# Minibinder design against a TrmH family RNA methyltransferase

The target is a TrmH family RNA methyltransferase from Berkelbacteria bacterium.

Target sequence: MSRQSLNGNSKSLPRNRLVVILDSVRSLYNVGSIFRTADAFGVEHLYLAGLTGAPDDALNRQRIHKTALGAEETVPWTKVDSISTLVERLKDERFTIVALEQTPSAQSLVSFKPTERVALVLGHELYGVNEGALACADQSVQIPMLGQKESLNVSVAFGIACAWLRYLPRRQAGGSVSRQ

Starting binder: MKRSRMEQLVDVLMEVVEKIEAKGKEPTLKEVEKEAREVAKKAGLDLSSDEMEAMAIAAYLYLEEEQKR

The two are predicted to dock like this:
């Protein structure tokens, strides 16, 4: 095998910090699914910006719960008025702002090296990340499985990104296992 | 002691990769998804369809990148 031993122990999970910004994610099904994935991958905070519905009233909470299954009660979240102001604050806190965007100019997710503090921006199911937020991002990344579907559901794309940003590249770092 | 859900999902992902590599042939995404479902079930994880698709694609991408190296 490739000598990278997950580094050889079950405790080699990353210690980097991940926050997530939902920029006008319109489907409450997707919002709830994102909450569930965020809970699973230890996302520190969800920022719900623009047209993104929040679990702050009975109807929204009920609909989000159908896919979040309680994660909306455990993952910290904040409704945000201005995504550009939020991004400026996160940059001051040393977060790298990474937009998940399926564009030809975006860097491949598999080659992206996460920093200690990542803020991942997810956008509208049809229109993507707002142009202003995209202009403020430090990088844009895409998932290379483009030919399978024209676009992945945002919740699915988020799950893939979480796996890569939080773990998979670190498995490859240990070139000590001899099979290469 | 109780591992976090993230740790459990990552362990499932790594087991899937190892099992697919052990078969010695190039996998399809559907084969990876089937393996992920079986491993998750054995581990007691109830993955949603979105979680299953995400984990399968992540494992598949990892396997593709290993071939390029």
């Amino acid at each position: 095998m490739s000598r990278q031993s997950l580094n050889g122990n079950s405790k080699s999970l990353p210690r980097n910090r991940l926050v997530v910004i939902l920029d006008s994610v319109r489907s409450l099904y997707n919002v709830g699914s994102i909450f569930r994935t965020a809970d699973a991958f230890g996302v520190e905070h969800l920022y719900l910006a623009g047209l993104t519905g929040a679990p702050d009233d009975a109807l929204n909470r009920q609909r989000i719960h159908k896919t979040a299954l309680g994660a909306e009660e455990t993952v910290p979240w904040t409704k945000v008025d201005s995504i550009s102001t939020l991004v400026e604050r996160l940059k001051d806190e040393r977060f790298t702002i990474v937009a998940l965007e399926q564009t030809p100019s975006a860097q491949s997710l598999v080659s992206f090296k996460p920093t200690e503090r990542v803020a991942l921006v997810l956008g509208h199911e049809l229109y993507g990340v707002n142009e202003g937020a995209l202009a403020c991002a430090d990088q844009s990344v895409q998932i290379p499985m483009l030919g399978q579907k024209e676009s992945l559901n945002v919740s699915v794309a988020f799950g893939i990104a979480c796996a890569w940003l939080r773990y998979l590249p670190r498995r490859q770092a240990g070139g000590s296992v001899s099979r290469q | 002691m109780k591992r976090s859900r993230m740790e459990q999902l990552v362990d499932v992902l790594m087991e899937v990769v190892e099992k697919i590599e052990a078969k010695g042939k190039e996998p399809t995404l559907k084969e990876v998804e089937k393996e992920a479902r079986e491993v998750a079930k054995k581990a007691g994880l109830d993955l949603s369809s979105d979680e299953m698709e995400a984990m399968a694609i992540a494992a598949y991408l990892y396997l593709e990148e290993e071939q390029k190296r």

All structures and binding outcomes here are computed predictions, not assay results.

## Helix 3 and the target's nonpolar surface

The first design makes the edit I57L in binder helix 3, where isoleucine rests on target I160. Computed binding goes down sharply from the starting baseline. No reliable bound arrangement emerges, and since leucine is equally nonpolar, shape probably matters here.

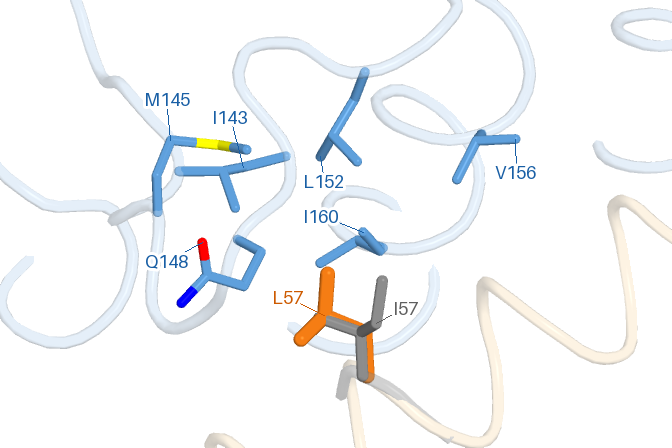
I57L near target L152, V156 and I160, with the old side chain gray, the new one orange and target residues blue. Only one of the repeated predictions is pictured each time, with dashes for its possible hydrogen bonds; only those that persist from model to model count as bonds in the text.

The next design combines R3N, L61G and E66L. Binder L61 lies against target V110, P144 and W164, while the other two lack lasting contacts. The predicted effect is strongly negative, and the binder cannot be placed with confidence. Glycine removes a nonpolar side chain and tends to destabilize helices, a plausible but unisolated cause.

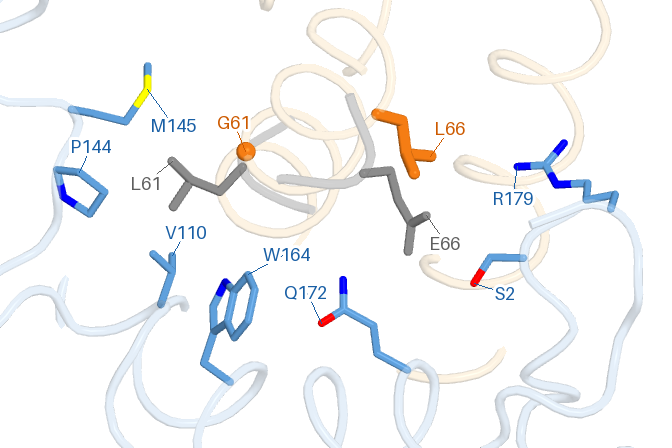
L61G and E66L, overlaid on the earlier pose, near target V110, P144 and W164.

I57D comes with E66Y, replacing the isoleucine on target I160 and a glutamate without regular contacts. This is a far poorer predicted binder, with an uncertain placement. A charge likely suits this nonpolar surface badly, though E66Y may contribute.

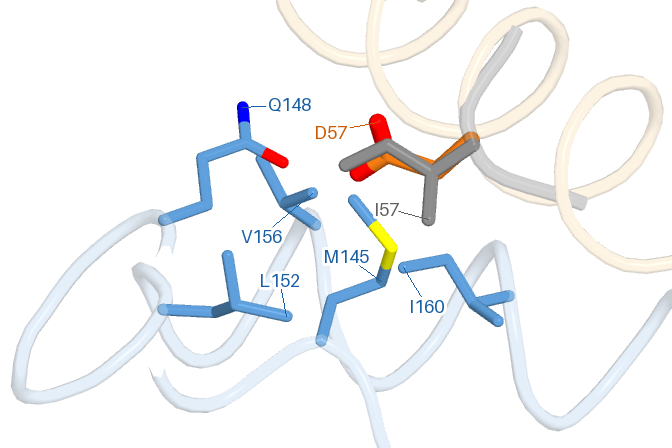
I57D, overlaid on the earlier pose, near target L152, V156 and I160.

## Helix 1 and position 51

M14I replaces a helix 1 methionine that grazes target L168. The edit is computed to be favorable and enters the baseline. In a shifted pose, I14 meets target Y167, as does binder L13. The compact, branched side chain may sit better against that aromatic ring.

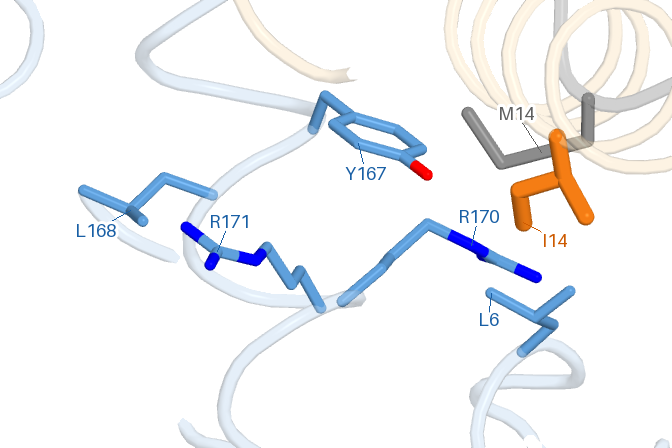
M14I near target Y167, L168, R170 and R171.

R3L, S4E, E21M and E51Q arrive together. Binder R3 is near the like-charged target R170, E51 forms a salt bridge with target R36, and S4 and E21 have no consistent partners. Computed binding goes up, and all four edits are kept. The binder repositions, with L3 against target R15 and Q51 hydrogen-bonded to the backbone of target R36. Relief of charge repulsion may help, but the credit cannot be divided.

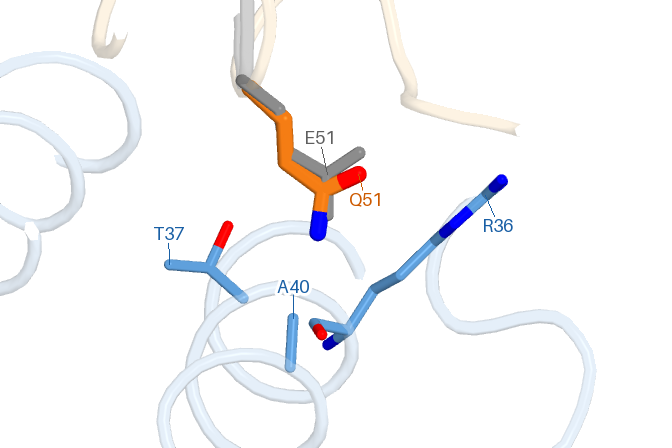
E51Q near target R36, T37 and A40.

## The far end of helix 3

L61N replaces the leucine on target V110, P144 and W164. The design is expected to be a much weaker binder and has no trustworthy pose. Asparagine is similar in size but polar, suggesting that this patch needs hydrocarbon.

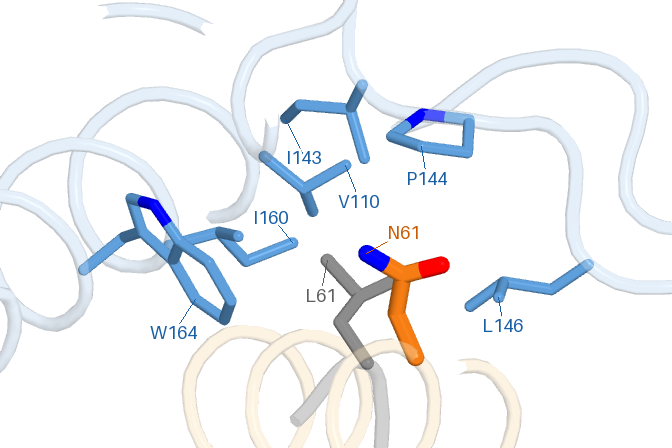
L61N, overlaid on the earlier pose, near target V110, P144 and W164.

Next come E65R and R69Q; binder E65 touches target V110, while R69 has no stable contact. The predicted effect is positive, and this becomes the baseline. R65 reaches both V110 and W164 on the target. Arginine can lie favorably along a tryptophan ring, a possible explanation, although neither edit is tested alone.

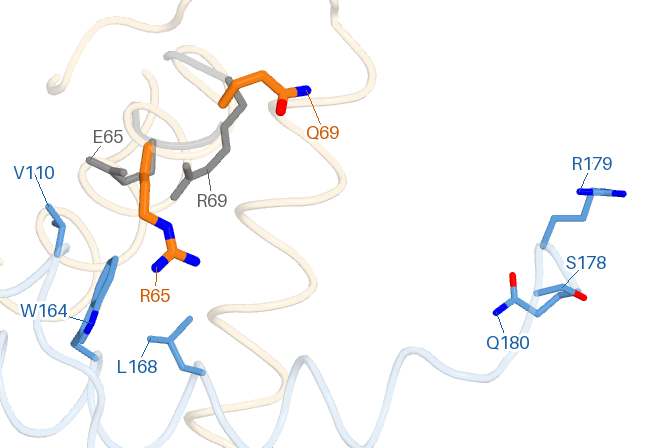
E65R and R69Q with target V110, W164, L168 and S178 to Q180.

## Around the target's R36 and A40

L45E changes a binder loop residue that makes no persistent target contact. The result is a better predicted binder and the new baseline. E45 makes none either, but the pose moves, bringing binder E7 against target F41 and Y167. The benefit appears indirect, and the contacts do not establish its cause.

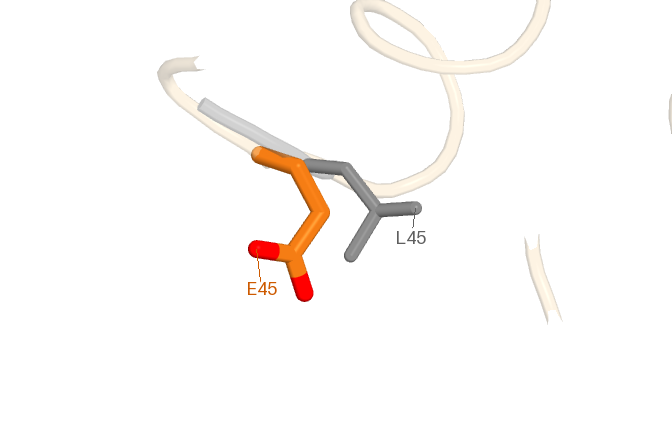
L45E, with no target residue close enough to be drawn.

Q51E restores the original glutamate where glutamine now leans on target R36. Computed binding drops steeply. E51 only brushes R36, and in the altered pose binder E7 and D11 lose target Y167. Neutral glutamine, which can donate hydrogen bonds, seems to suit this site better despite the nearby positive charge.

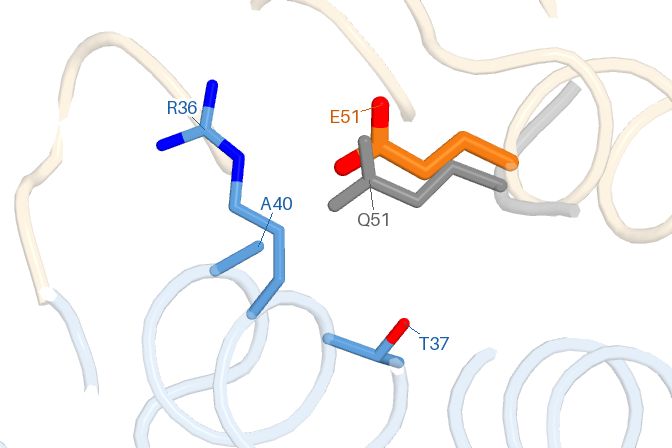
Q51E near target R36, T37 and A40.

One design groups M1W, M6F, I14S and L29Y. Binder M6 contacts target A40 and F41, with a backbone hydrogen bond to A40; I14 meets target R171, L29 skims target L146 and Q148, and M1 has no fixed partner. The set is computed to be highly unfavorable. As the binder shifts, F6 lies against target F41, R166 and R170 without the backbone bond, S14 scarcely reaches target Y167, and Y29 rests on target L146. Added bulk at 6 or lost packing at 14 could be responsible.

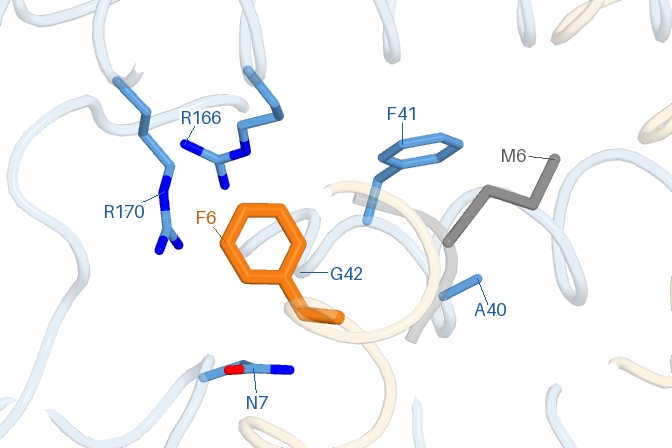
M6F, with the old binder overlaid on the new pose, near target A40, F41, R166 and R170.

K2N and E66K alter two residues lacking sustained contacts. Computed binding is essentially unchanged, so the baseline stays. N2 just reaches target A40 and K66 remains free; gains and losses elsewhere in the shifted pose may cancel.

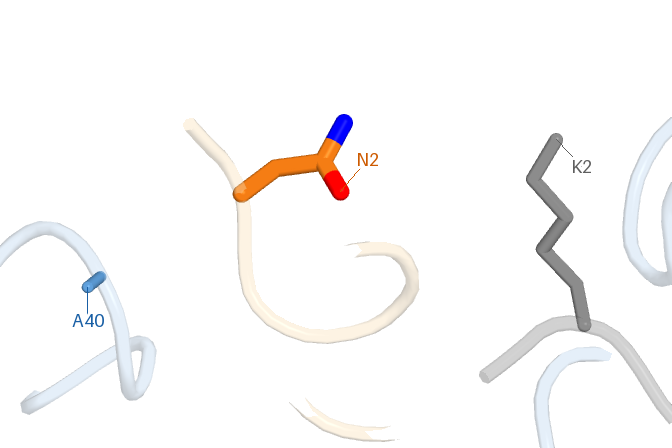
K2N, with the old binder overlaid on the new pose, beside target A40.

M55L edits a helix 3 residue with no dependable contact in this baseline. The predicted effect is neutral, and the edit is not adopted. Leucine also stays off the target, which may explain why either side chain serves.

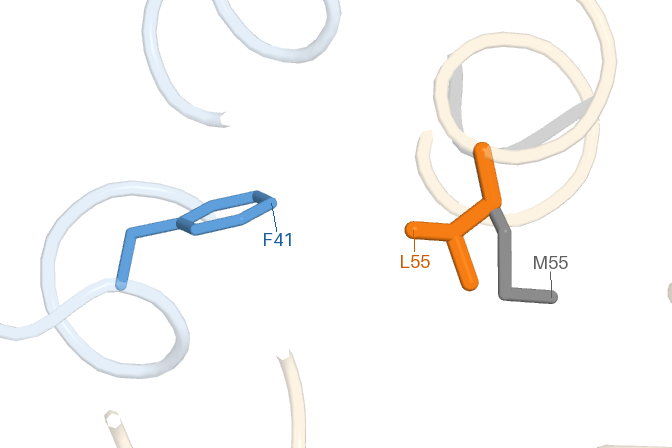
M55L near target F41.

## Along helices 1 and 3

L61V shortens the leucine that now touches target V110, P144 and L146. This makes a much poorer predicted binder. The pose changes, putting V61 on a different surface at target Y29 and N30. Taken with the glycine and asparagine designs, this suggests the site needs leucine's reach as well as its nonpolar character.

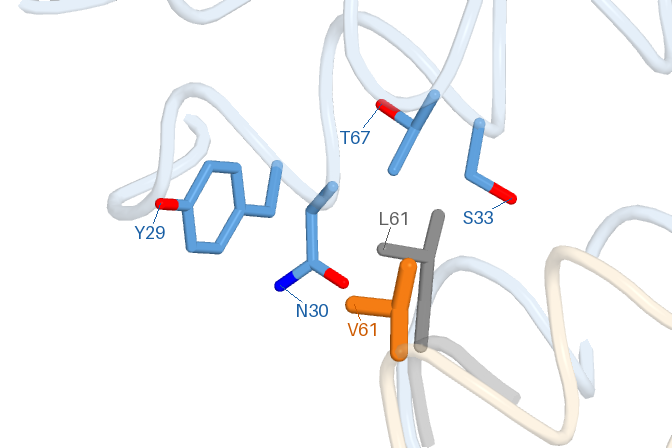
L61V, with the old binder overlaid on the new pose, near target Y29, N30, S33 and T67.

E18P replaces a helix 1 glutamate that forms a salt bridge with target R171. Computed binding holds about level, and the baseline is retained. P18 has no regular partner, so the bridge appears dispensable, or is offset by new packing such as binder L61 on target W164.

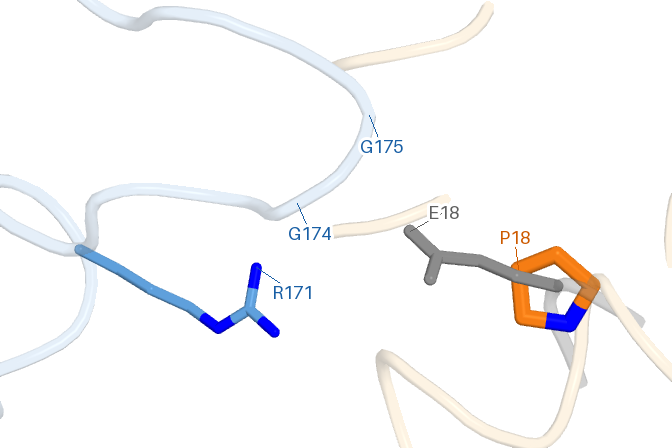
E18P near target R171, G174 and G175.

E4S, I14V, D46E and A54S are made together. Binder E4 now forms salt bridges with target R15 and R166, I14 touches target R171, the D46 backbone hydrogen-bonds to target R36, and A54 sits on target V156 and G159. The predicted effect is heavily negative. In the new pose S4 loses its contacts, V14 meets target Y167, E46 keeps the backbone bond, and S54 hydrogen-bonds to the backbone of target V156. The lost bridges or a hydroxyl in a tight nonpolar spot may be costly, but neither is isolated.

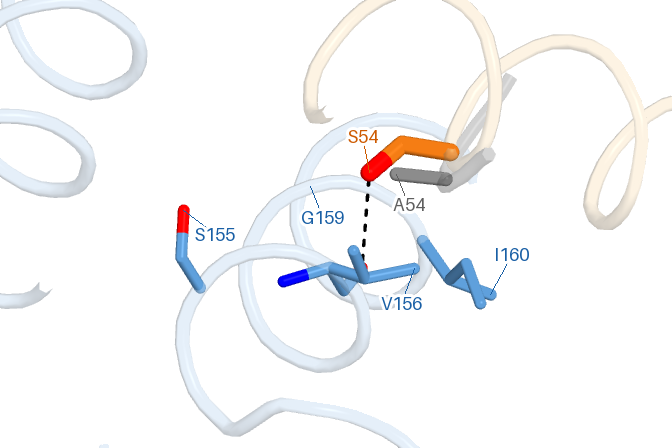
A54S near target S155, V156, G159 and I160.

K2N returns alongside V10L and A40V. Binder V10 touches target L168, while binder K2 and A40 have no lasting contacts. The design is expected to be a stronger binder and takes over as baseline. N2 lightly touches target A40, L10 grazes target A163 and Y167, and V40 stays clear, while binder E7 gains a salt bridge with target R170. Since K2N was part of a neutral pair, the other edits may matter more, perhaps by adjusting how helix 1 sits.

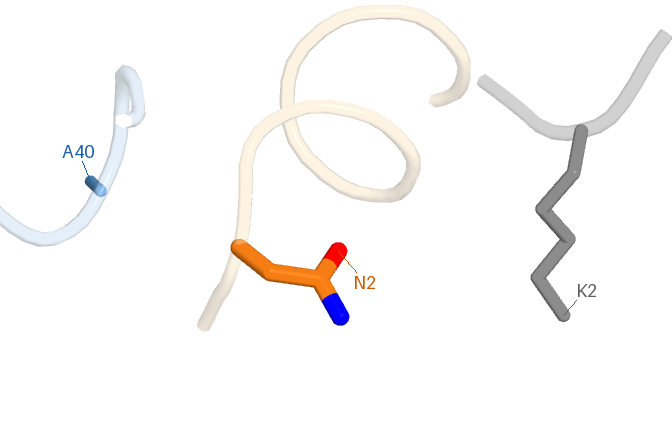
K2N, with the old binder overlaid on the new pose, next to target A40.

L10A, E15R and E53K follow. Binder L10 skims target A163 and Y167, E15 skims target R171, and E53 rests on target V156. Computed binding goes down a long way. A10 meets target Y167, R15 of the binder has no partner and K53 stays on target V156, but binder M1 and L3 leave target A40 as the pose shifts. Extra positive charge facing an arginine-rich target, or less bulk at 10, could explain it.

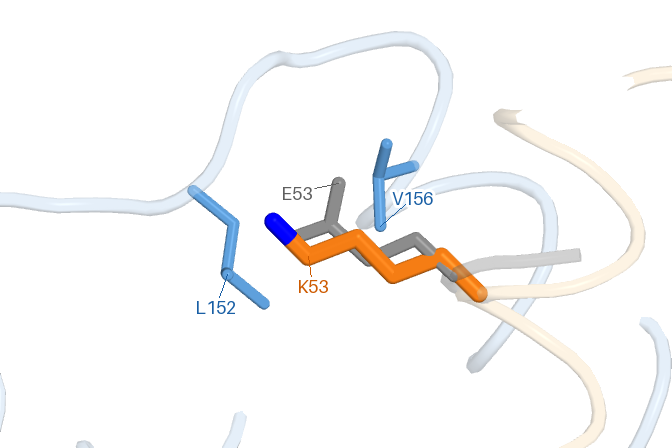
E53K near target L152 and V156.

## What the target favors

The best design is the baseline completed by K2N, V10L and A40V. It is a far better predicted binder than the start, with a confidently modelled interface.

Final binder: MNLERMEQLLDVLIEVVEKIMAKGKEPTLKEVEKEAREVVKKAGEDLSSDQMEAMAIAAYLYLEREQKQ

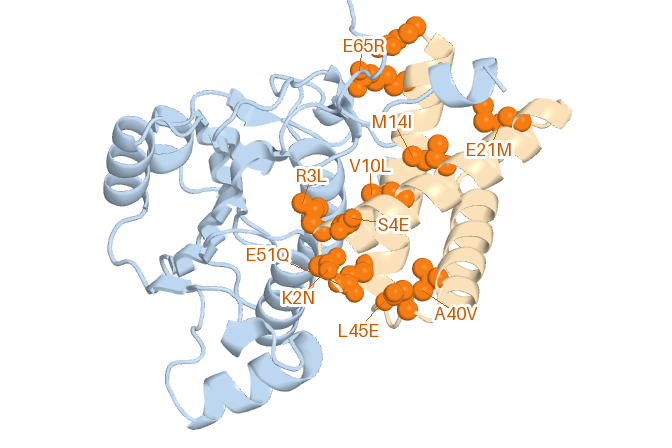
The final complex, with the target pale blue, the binder pale orange and side chains that differ from the start as orange spheres.

The predictions favor closely fitted nonpolar side chains on binder helix 3: isoleucine at 57 on target I160, and leucine at 61 on target V110 and P144. With less direct evidence, they favor alanine at 54 against target V156 and G159, and arginine at 65 along target W164. Binder D46 and D50 supply polar contacts to target R36, S33 and S155, while position 51 does better as glutamine than glutamate.

On binder helix 1, the favored pattern puts nonpolar L3 and M6 at target A40 and F41, with isoleucine at 14. Acidic E7 and D11 pair with target R15, R170 and R171 and lie against target Y167. Glutamate at 45 helps computed binding without touching the target.

The predictions argue most clearly against reshaping residue 57, shortening residue 61 or making it polar, and returning an acid to 51. More tentatively, they discourage adding positive charge opposite the target's arginines.